# Design review: a minibinder against a Pseudomonas MarR family regulator

The starting design is a 63-residue minibinder with two helices and one strand, modelled against a MarR family transcriptional regulator from Pseudomonas.

Target sequence: MARVKKHKVDFGGGRVLALPYRLLVHPAFDNLSPKAIAVLIKLGRNYNGRNNGDLSCTTSTMAKGKGMDAKTLASALAELIEAGLIVRTRENQKGGREHGRARCALYAITWAAIDDCPGKDLEVGPGPPTFKFV

Starting binder: SEENDEEMARLQREHVERLKKDSSPEAIKSILKDFARQVVEKGIASPDDEDFGFYIYAKILFQ

The predicted pose of the binder on its target:
């Protein structure tokens, strides 16, 4: 039996964000605050099917919309991590002698496999999705 | 079934049109929950079906 086909028609945007039904009905998603949803969508916007683990959302990212201060963004990211919907794949780092420049934290969505993101110094290797649907 | 596949596609198109009109975080949450509820109520798919999902063009969500 054929599954419901993914909608892949190109309307000039090209990329789609796939949200599994099991995610949409899960309490982890259902209980998210609006701010956490905004951050999750911004992270998902950057997901291209090959870069899970190299996703970021900073105050600069949020400034392109209504904006979000650093404390609210940190709280939203913590909410998503606590819900098990994202994992941090790289800690943020201040610049220094060994690294040269500061670099932002990176994340992966947990309902997709973590990709091999060469050159990004991920603190976790590639692997299968970790989110447990019930 | 082909009838369920067609109904699923119709529901997805309907909810995508709602997102085009209002893509605020609150609206996104409400619209996606409505979609999921209707799929179950109409018996189109099981909530446990891991091959089922909602697909949103990124352009619509980031206007």

The binder's strand and adjoining loops run alongside a target strand, with binder F52, F54, I56 and A58 forming backbone hydrogen bonds to target Y21, L19, L17 and R15, respectively. On the second helix, binder L32 rests against target L19 and L24, while binder K33 forms a salt bridge with target D30. Binder E50 pairs with target R22, and the binder's tail lies over target I41, K42 and R45.

All structures and effects on binding here are computed estimates, presumably reasonable but never measured.

## 1. D48E/Y57P

The D48E/Y57P variant is predicted to engage the target more strongly than the starting design. Binder Y57, on the strand, contacts target F11 and V16 and hydrogen-bonds to the backbone of target V9; proline keeps only the F11 contact. In the binder loop, D48 grazes target R22, while E48 has no stable partner. Proline may help by stiffening the strand, but the two effects cannot be separated. Both mutations enter the baseline.

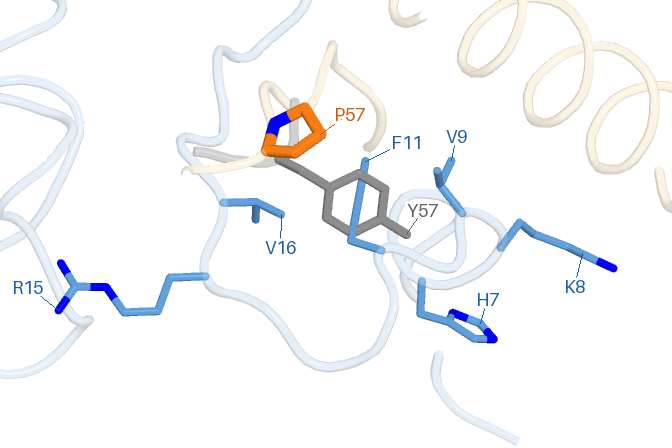
Y57P near target V9, F11 and V16, with the old side chain gray, the new one orange and target residues blue. These views use one predicted model apiece and draw its polar contacts as dashes; only those that persist from model to model count as bonds in the text.

## 2. Y55R/F62L

Under Y55R/F62L, predicted binding is essentially unaffected. On the binder strand, Y55 lies against target K6, F11, V16 and A18, whereas arginine reaches target V4 and V16. In the tail, leucine trades the faint contacts of binder F62 for packing against target R45. Either both rings are dispensable or the changes offset each other. The baseline stands.

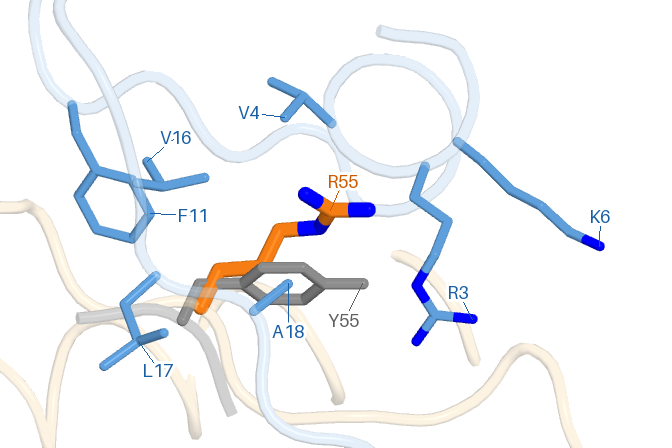
Y55R among target V4, K6, F11, V16 and A18.

## 3. F62T

The computed effect of F62T is neutral for binding. Binder F62 only brushes target A38, I41 and K42, and threonine sits just as lightly near target K42, R45 and K64. Since a small polar side chain does about as well, the ring probably contributes little in this baseline. The mutation is not kept.

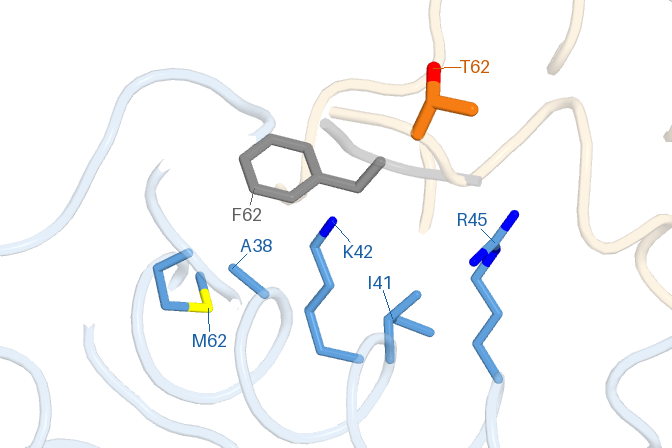
F62T beside target A38, I41, K42 and R45.

## 4. F54W

F54W leaves the binder's modelled hold on the target looser than the baseline's. This strand position keeps its backbone hydrogen bond to target L19, the tryptophan adds contact with target L24, and binder V39 now meets target Y21. These added contacts do not explain the decline, although the larger ring may fit awkwardly beside the paired strands. F54 stays.

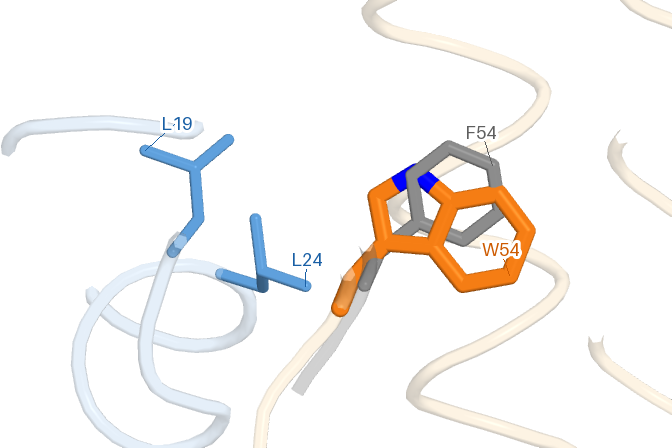
F54W with target L19 and L24.

## 5. P57S

After P57S, the binder is expected to bind more loosely. Binder P57 rests against target F11, whereas serine only skims target F11, R15 and V16. Proline and the original tyrosine both offer that aromatic ring a nonpolar surface, which serine largely lacks. This, perhaps with greater backbone flexibility, could account for the loss. Proline is retained.

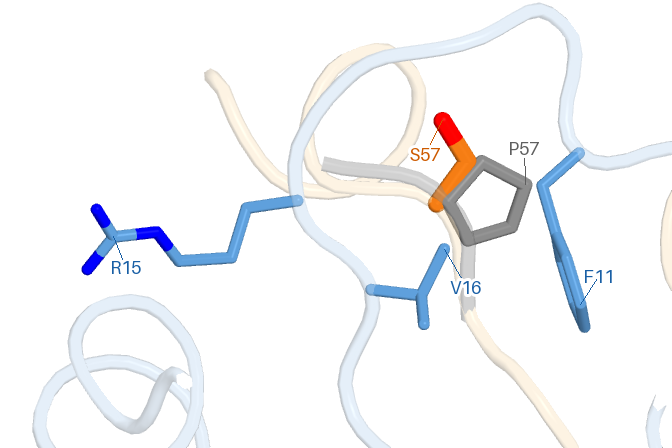
P57S near target F11, R15 and V16.

## 6. Y55I/Q63Y

Y55I/Q63Y gives no real change in predicted binding. Isoleucine at binder position 55 preserves the contacts with target F11, V16 and A18 and exchanges target K6 for V4. At the binder's end, Q63 has no lasting contact, while tyrosine meets target A38 and M62 and forms a backbone hydrogen bond with target K66. The added tail contacts bring no net benefit in this pair, and neither mutation is kept.

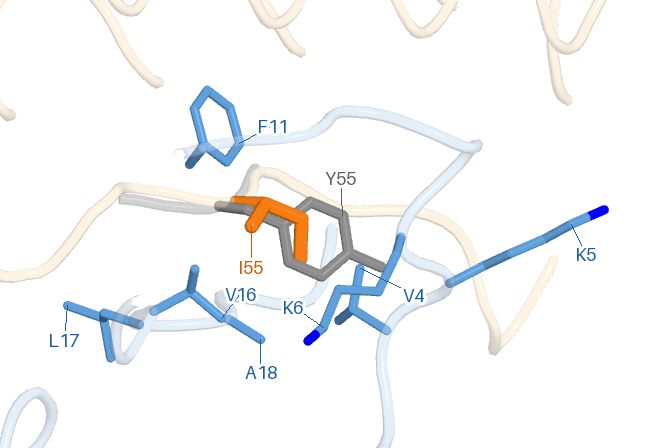
Y55I among target V4, K6, F11, V16 and A18.

## 7. Q12N

The Q12N variant is predicted to engage the target more strongly than the baseline. Both amides, on the binder's first helix, contact target V9, so the differences lie elsewhere. Binder F35 gains target L24, binder V39 gains target Y21, binder K29 shifts from target D30 to P34, and binder P25 leaves target I37. The shorter side chain may let the helices settle better onto the target's nonpolar surface. Q12N joins the baseline.

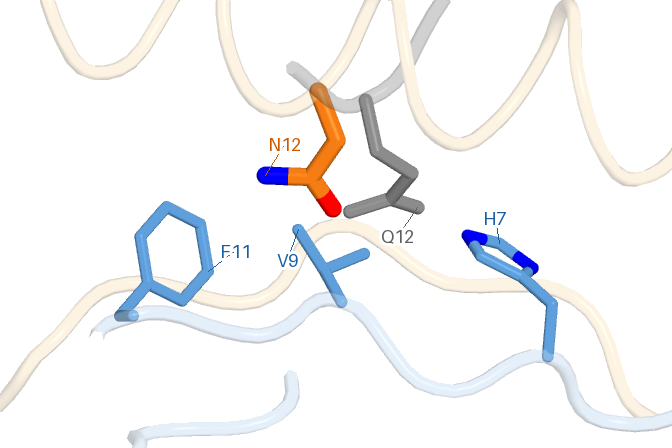
Q12N beside target H7, V9 and F11.

## 8. V16M/E26V

Under V16M/E26V, predicted binding is far worse. Binder position 16, on the first helix, still meets target F11, and position 26, on the second, still meets target P34. Binder K29 swings from target P34 back to D30, which binder K33 now also leans on. These modest shifts do not explain so large a drop. Methionine may crowd its site, or valine may destabilize the start of the helix, but neither is tested alone. Both are dropped.

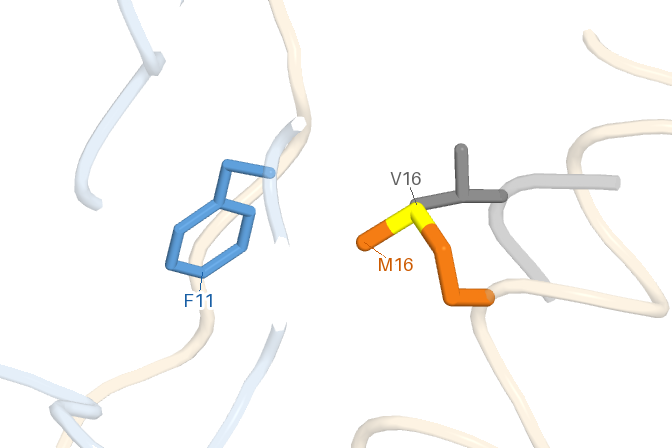
V16M with target F11.

## 9. D5E

The modelled effect of D5E on binding is neutral. Binder D5, early in the first helix, forms a salt bridge with target K5, while the longer glutamate only grazes target H7. Binder Y55 also loses target K6, and binder A58 loses its backbone hydrogen bond to target R45. The salt bridge therefore appears to matter little. The baseline keeps D5.

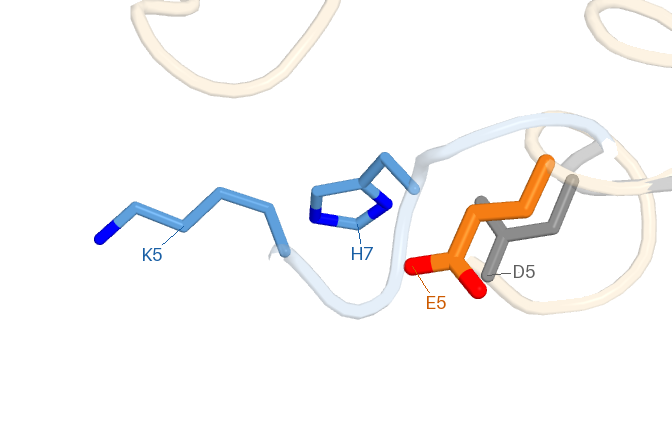
D5E near target K5 and H7.

## 10. F52Y

F52Y leaves the binder's predicted hold tighter than the baseline's. This loop residue, just before the strand, keeps its backbone hydrogen bond to target Y21, although the phenylalanine's packing against target H7 is not seen for tyrosine in this comparison. Binder Y55 moves from target V16 to V9. A hydroxyl may suit this fairly polar neighborhood, but no new hydrogen bond to the target explains the gain. F52Y is carried forward.

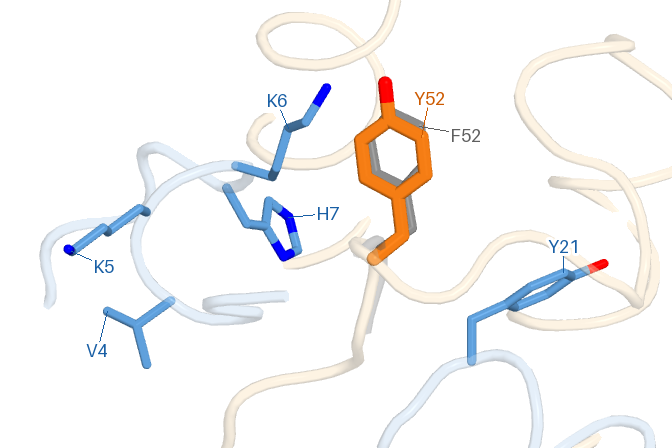
F52Y among target K5, K6, H7 and Y21.

## 11. V40A/E48D

After V40A/E48D, the binder is expected to bind tighter. Binder position 40, on the second helix, is only in glancing contact with target Y21 as either residue. Loop position 48 returns to its starting aspartate and loses a faint contact with target R22. Farther away, binder D5 gains target K6, and binder Y55 moves from target V9 to K8. The benefit may be indirect and cannot be assigned to either mutation. Both enter the baseline.

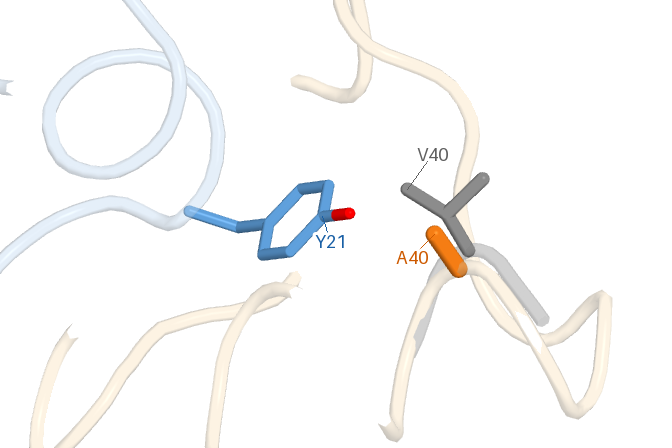
V40A with target Y21.

## 12. A45L/Y55W

A45L/Y55W makes a worse binder in the prediction. Binder loop position 45 contacts target Y21 before and after. On the strand, tryptophan keeps target A18 but exchanges target H7 and K8 for V4, K6, V16 and a hydrogen bond to the K5 backbone. Among other shifts, binder A58 loses its bond to target R45 and binder F62 leaves target A38. Extra bulk at either site may disturb the wider fit. Neither mutation is kept.

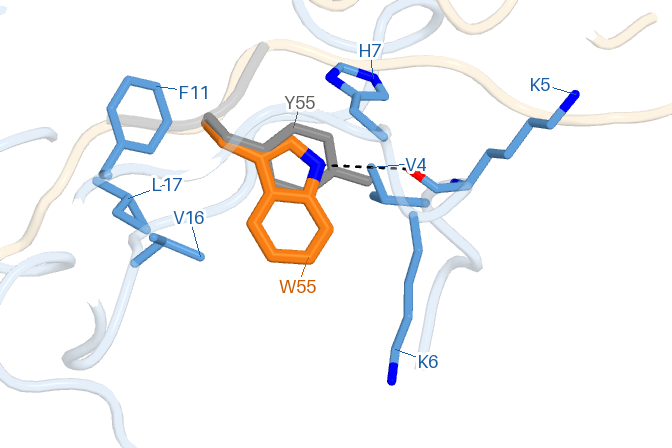
Y55W among target V4, K5, K6, H7 and V16.

## 13. V16L

The V16L variant is computed to engage the target about as strongly as the baseline. Leucine preserves the first helix's contact with target F11. Binder E2 gains a salt bridge with target K8, while losses include binder N12 against target V9 and binder I56 packing against target L17. The position evidently accepts a somewhat larger side chain, so size alone is an unlikely explanation for the V16M/E26V result. The binder keeps V16.

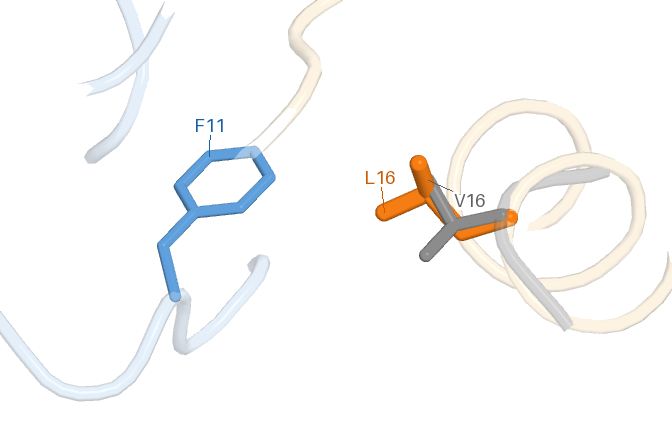
V16L with target F11.

## 14. D49N/I56V

Under D49N/I56V, modelled binding is worse. Valine at binder strand position 56 retains the backbone hydrogen bond to target L17 but loses isoleucine's packing against it. In the binder loop, D49 lightly touches target Y21 and R22, whereas asparagine has no consistent contact. Reduced nonpolar packing and the loss of a negative charge near an arginine are both plausible causes. The baseline is unchanged.

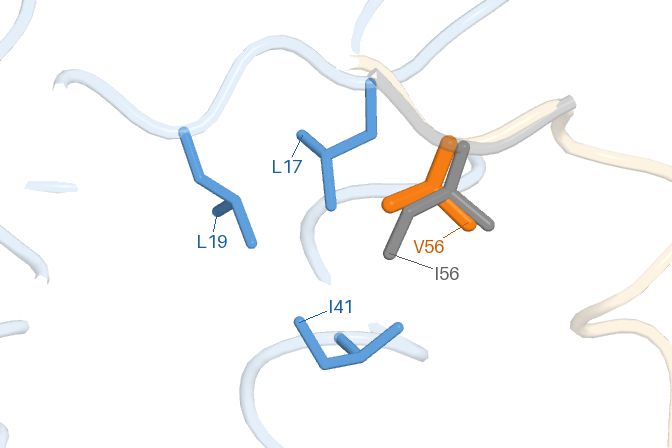
I56V near target L17, L19 and I41.

## 15. L61P

The predicted effect of L61P is neutral for binding. Binder L61, in the tail, lies on target I41 and R45 and makes a backbone hydrogen bond to the latter; proline keeps none of this. Meanwhile, binder I56 picks up target I41 and binder I28 reaches target A38, which may compensate. The mutation is not adopted.

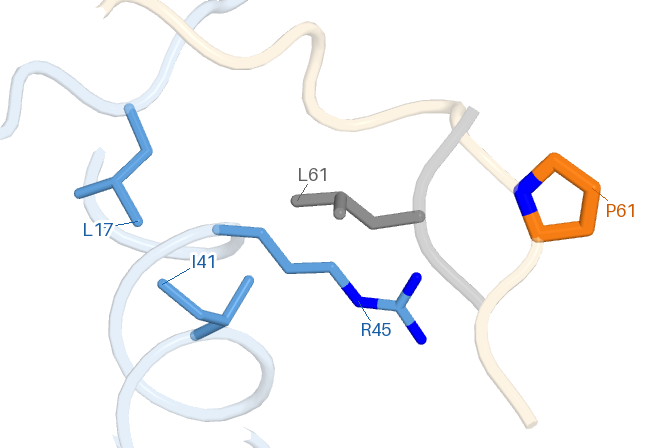
L61P beside target L17, I41 and R45.

## 16. A9V/L61E

A9V/L61E leaves the binder's computed hold about as it is in the baseline. On the first helix, valine turns alanine's marginal contacts with target H7 and V9 into packing, and binder R13 gains a hydrogen bond to the backbone of target D10. Glutamate at binder position 61, like proline, gives up target I41 and R45. The effects may cancel, though L61P already suggests that the leucine is dispensable. Neither mutation is kept.

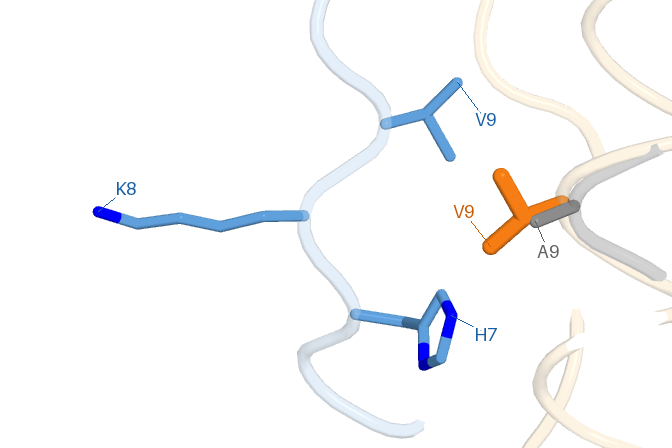
A9V near target H7, K8 and V9.

## The resulting design and what the target favors

The best design is variant 11, which differs from the start by Q12N/V40A/F52Y/Y57P. Its predicted binding is far better than the starting design's, and its interface is modelled with confidence.

Final binder: SEENDEEMARLNREHVERLKKDSSPEAIKSILKDFARQVAEKGIASPDDEDYGFYIPAKILFQ

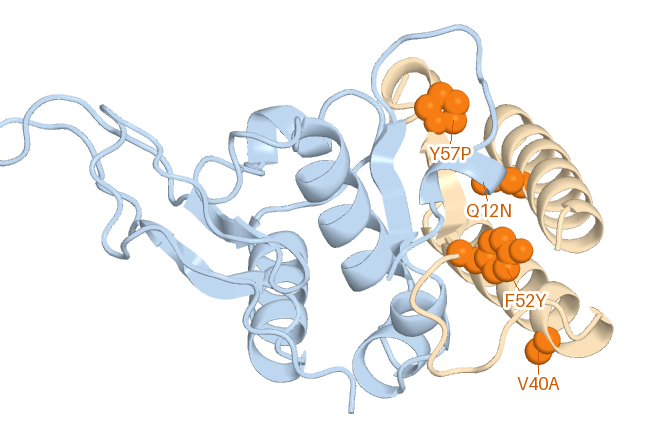
The whole final complex, with the target pale blue, the binder pale orange and side chains that differ from the start as orange spheres.

The predictions favor a binder that pairs its backbone with target R15, L17, L19 and Y21 through positions 58, 56, 54 and 52. Along that stretch they prefer tyrosine to phenylalanine at 52, phenylalanine to tryptophan at 54, and proline to serine at 57, against target F11. Isoleucine is the safer choice at 56, although valine appears only in a pair.

On the binder's helices, asparagine is favored over glutamine at 12, and valine or leucine serves at 16. Nonpolar binder L32, F35 and V39 cover the patch formed by target L19, Y21 and L24, while binder K33 and E50 complement target D30 and R22. These positions are never varied, so their importance is inferred from the structure. Binder positions 5, 61 and 62 tolerate the substitutions tried.

The predictions argue against F54W, P57S, A45L/Y55W, D49N/I56V and especially V16M/E26V. Added bulk and extra contacts are no reliable gain here; the predictions favor intact strand pairing, supported by nonpolar side chains that fit the available space.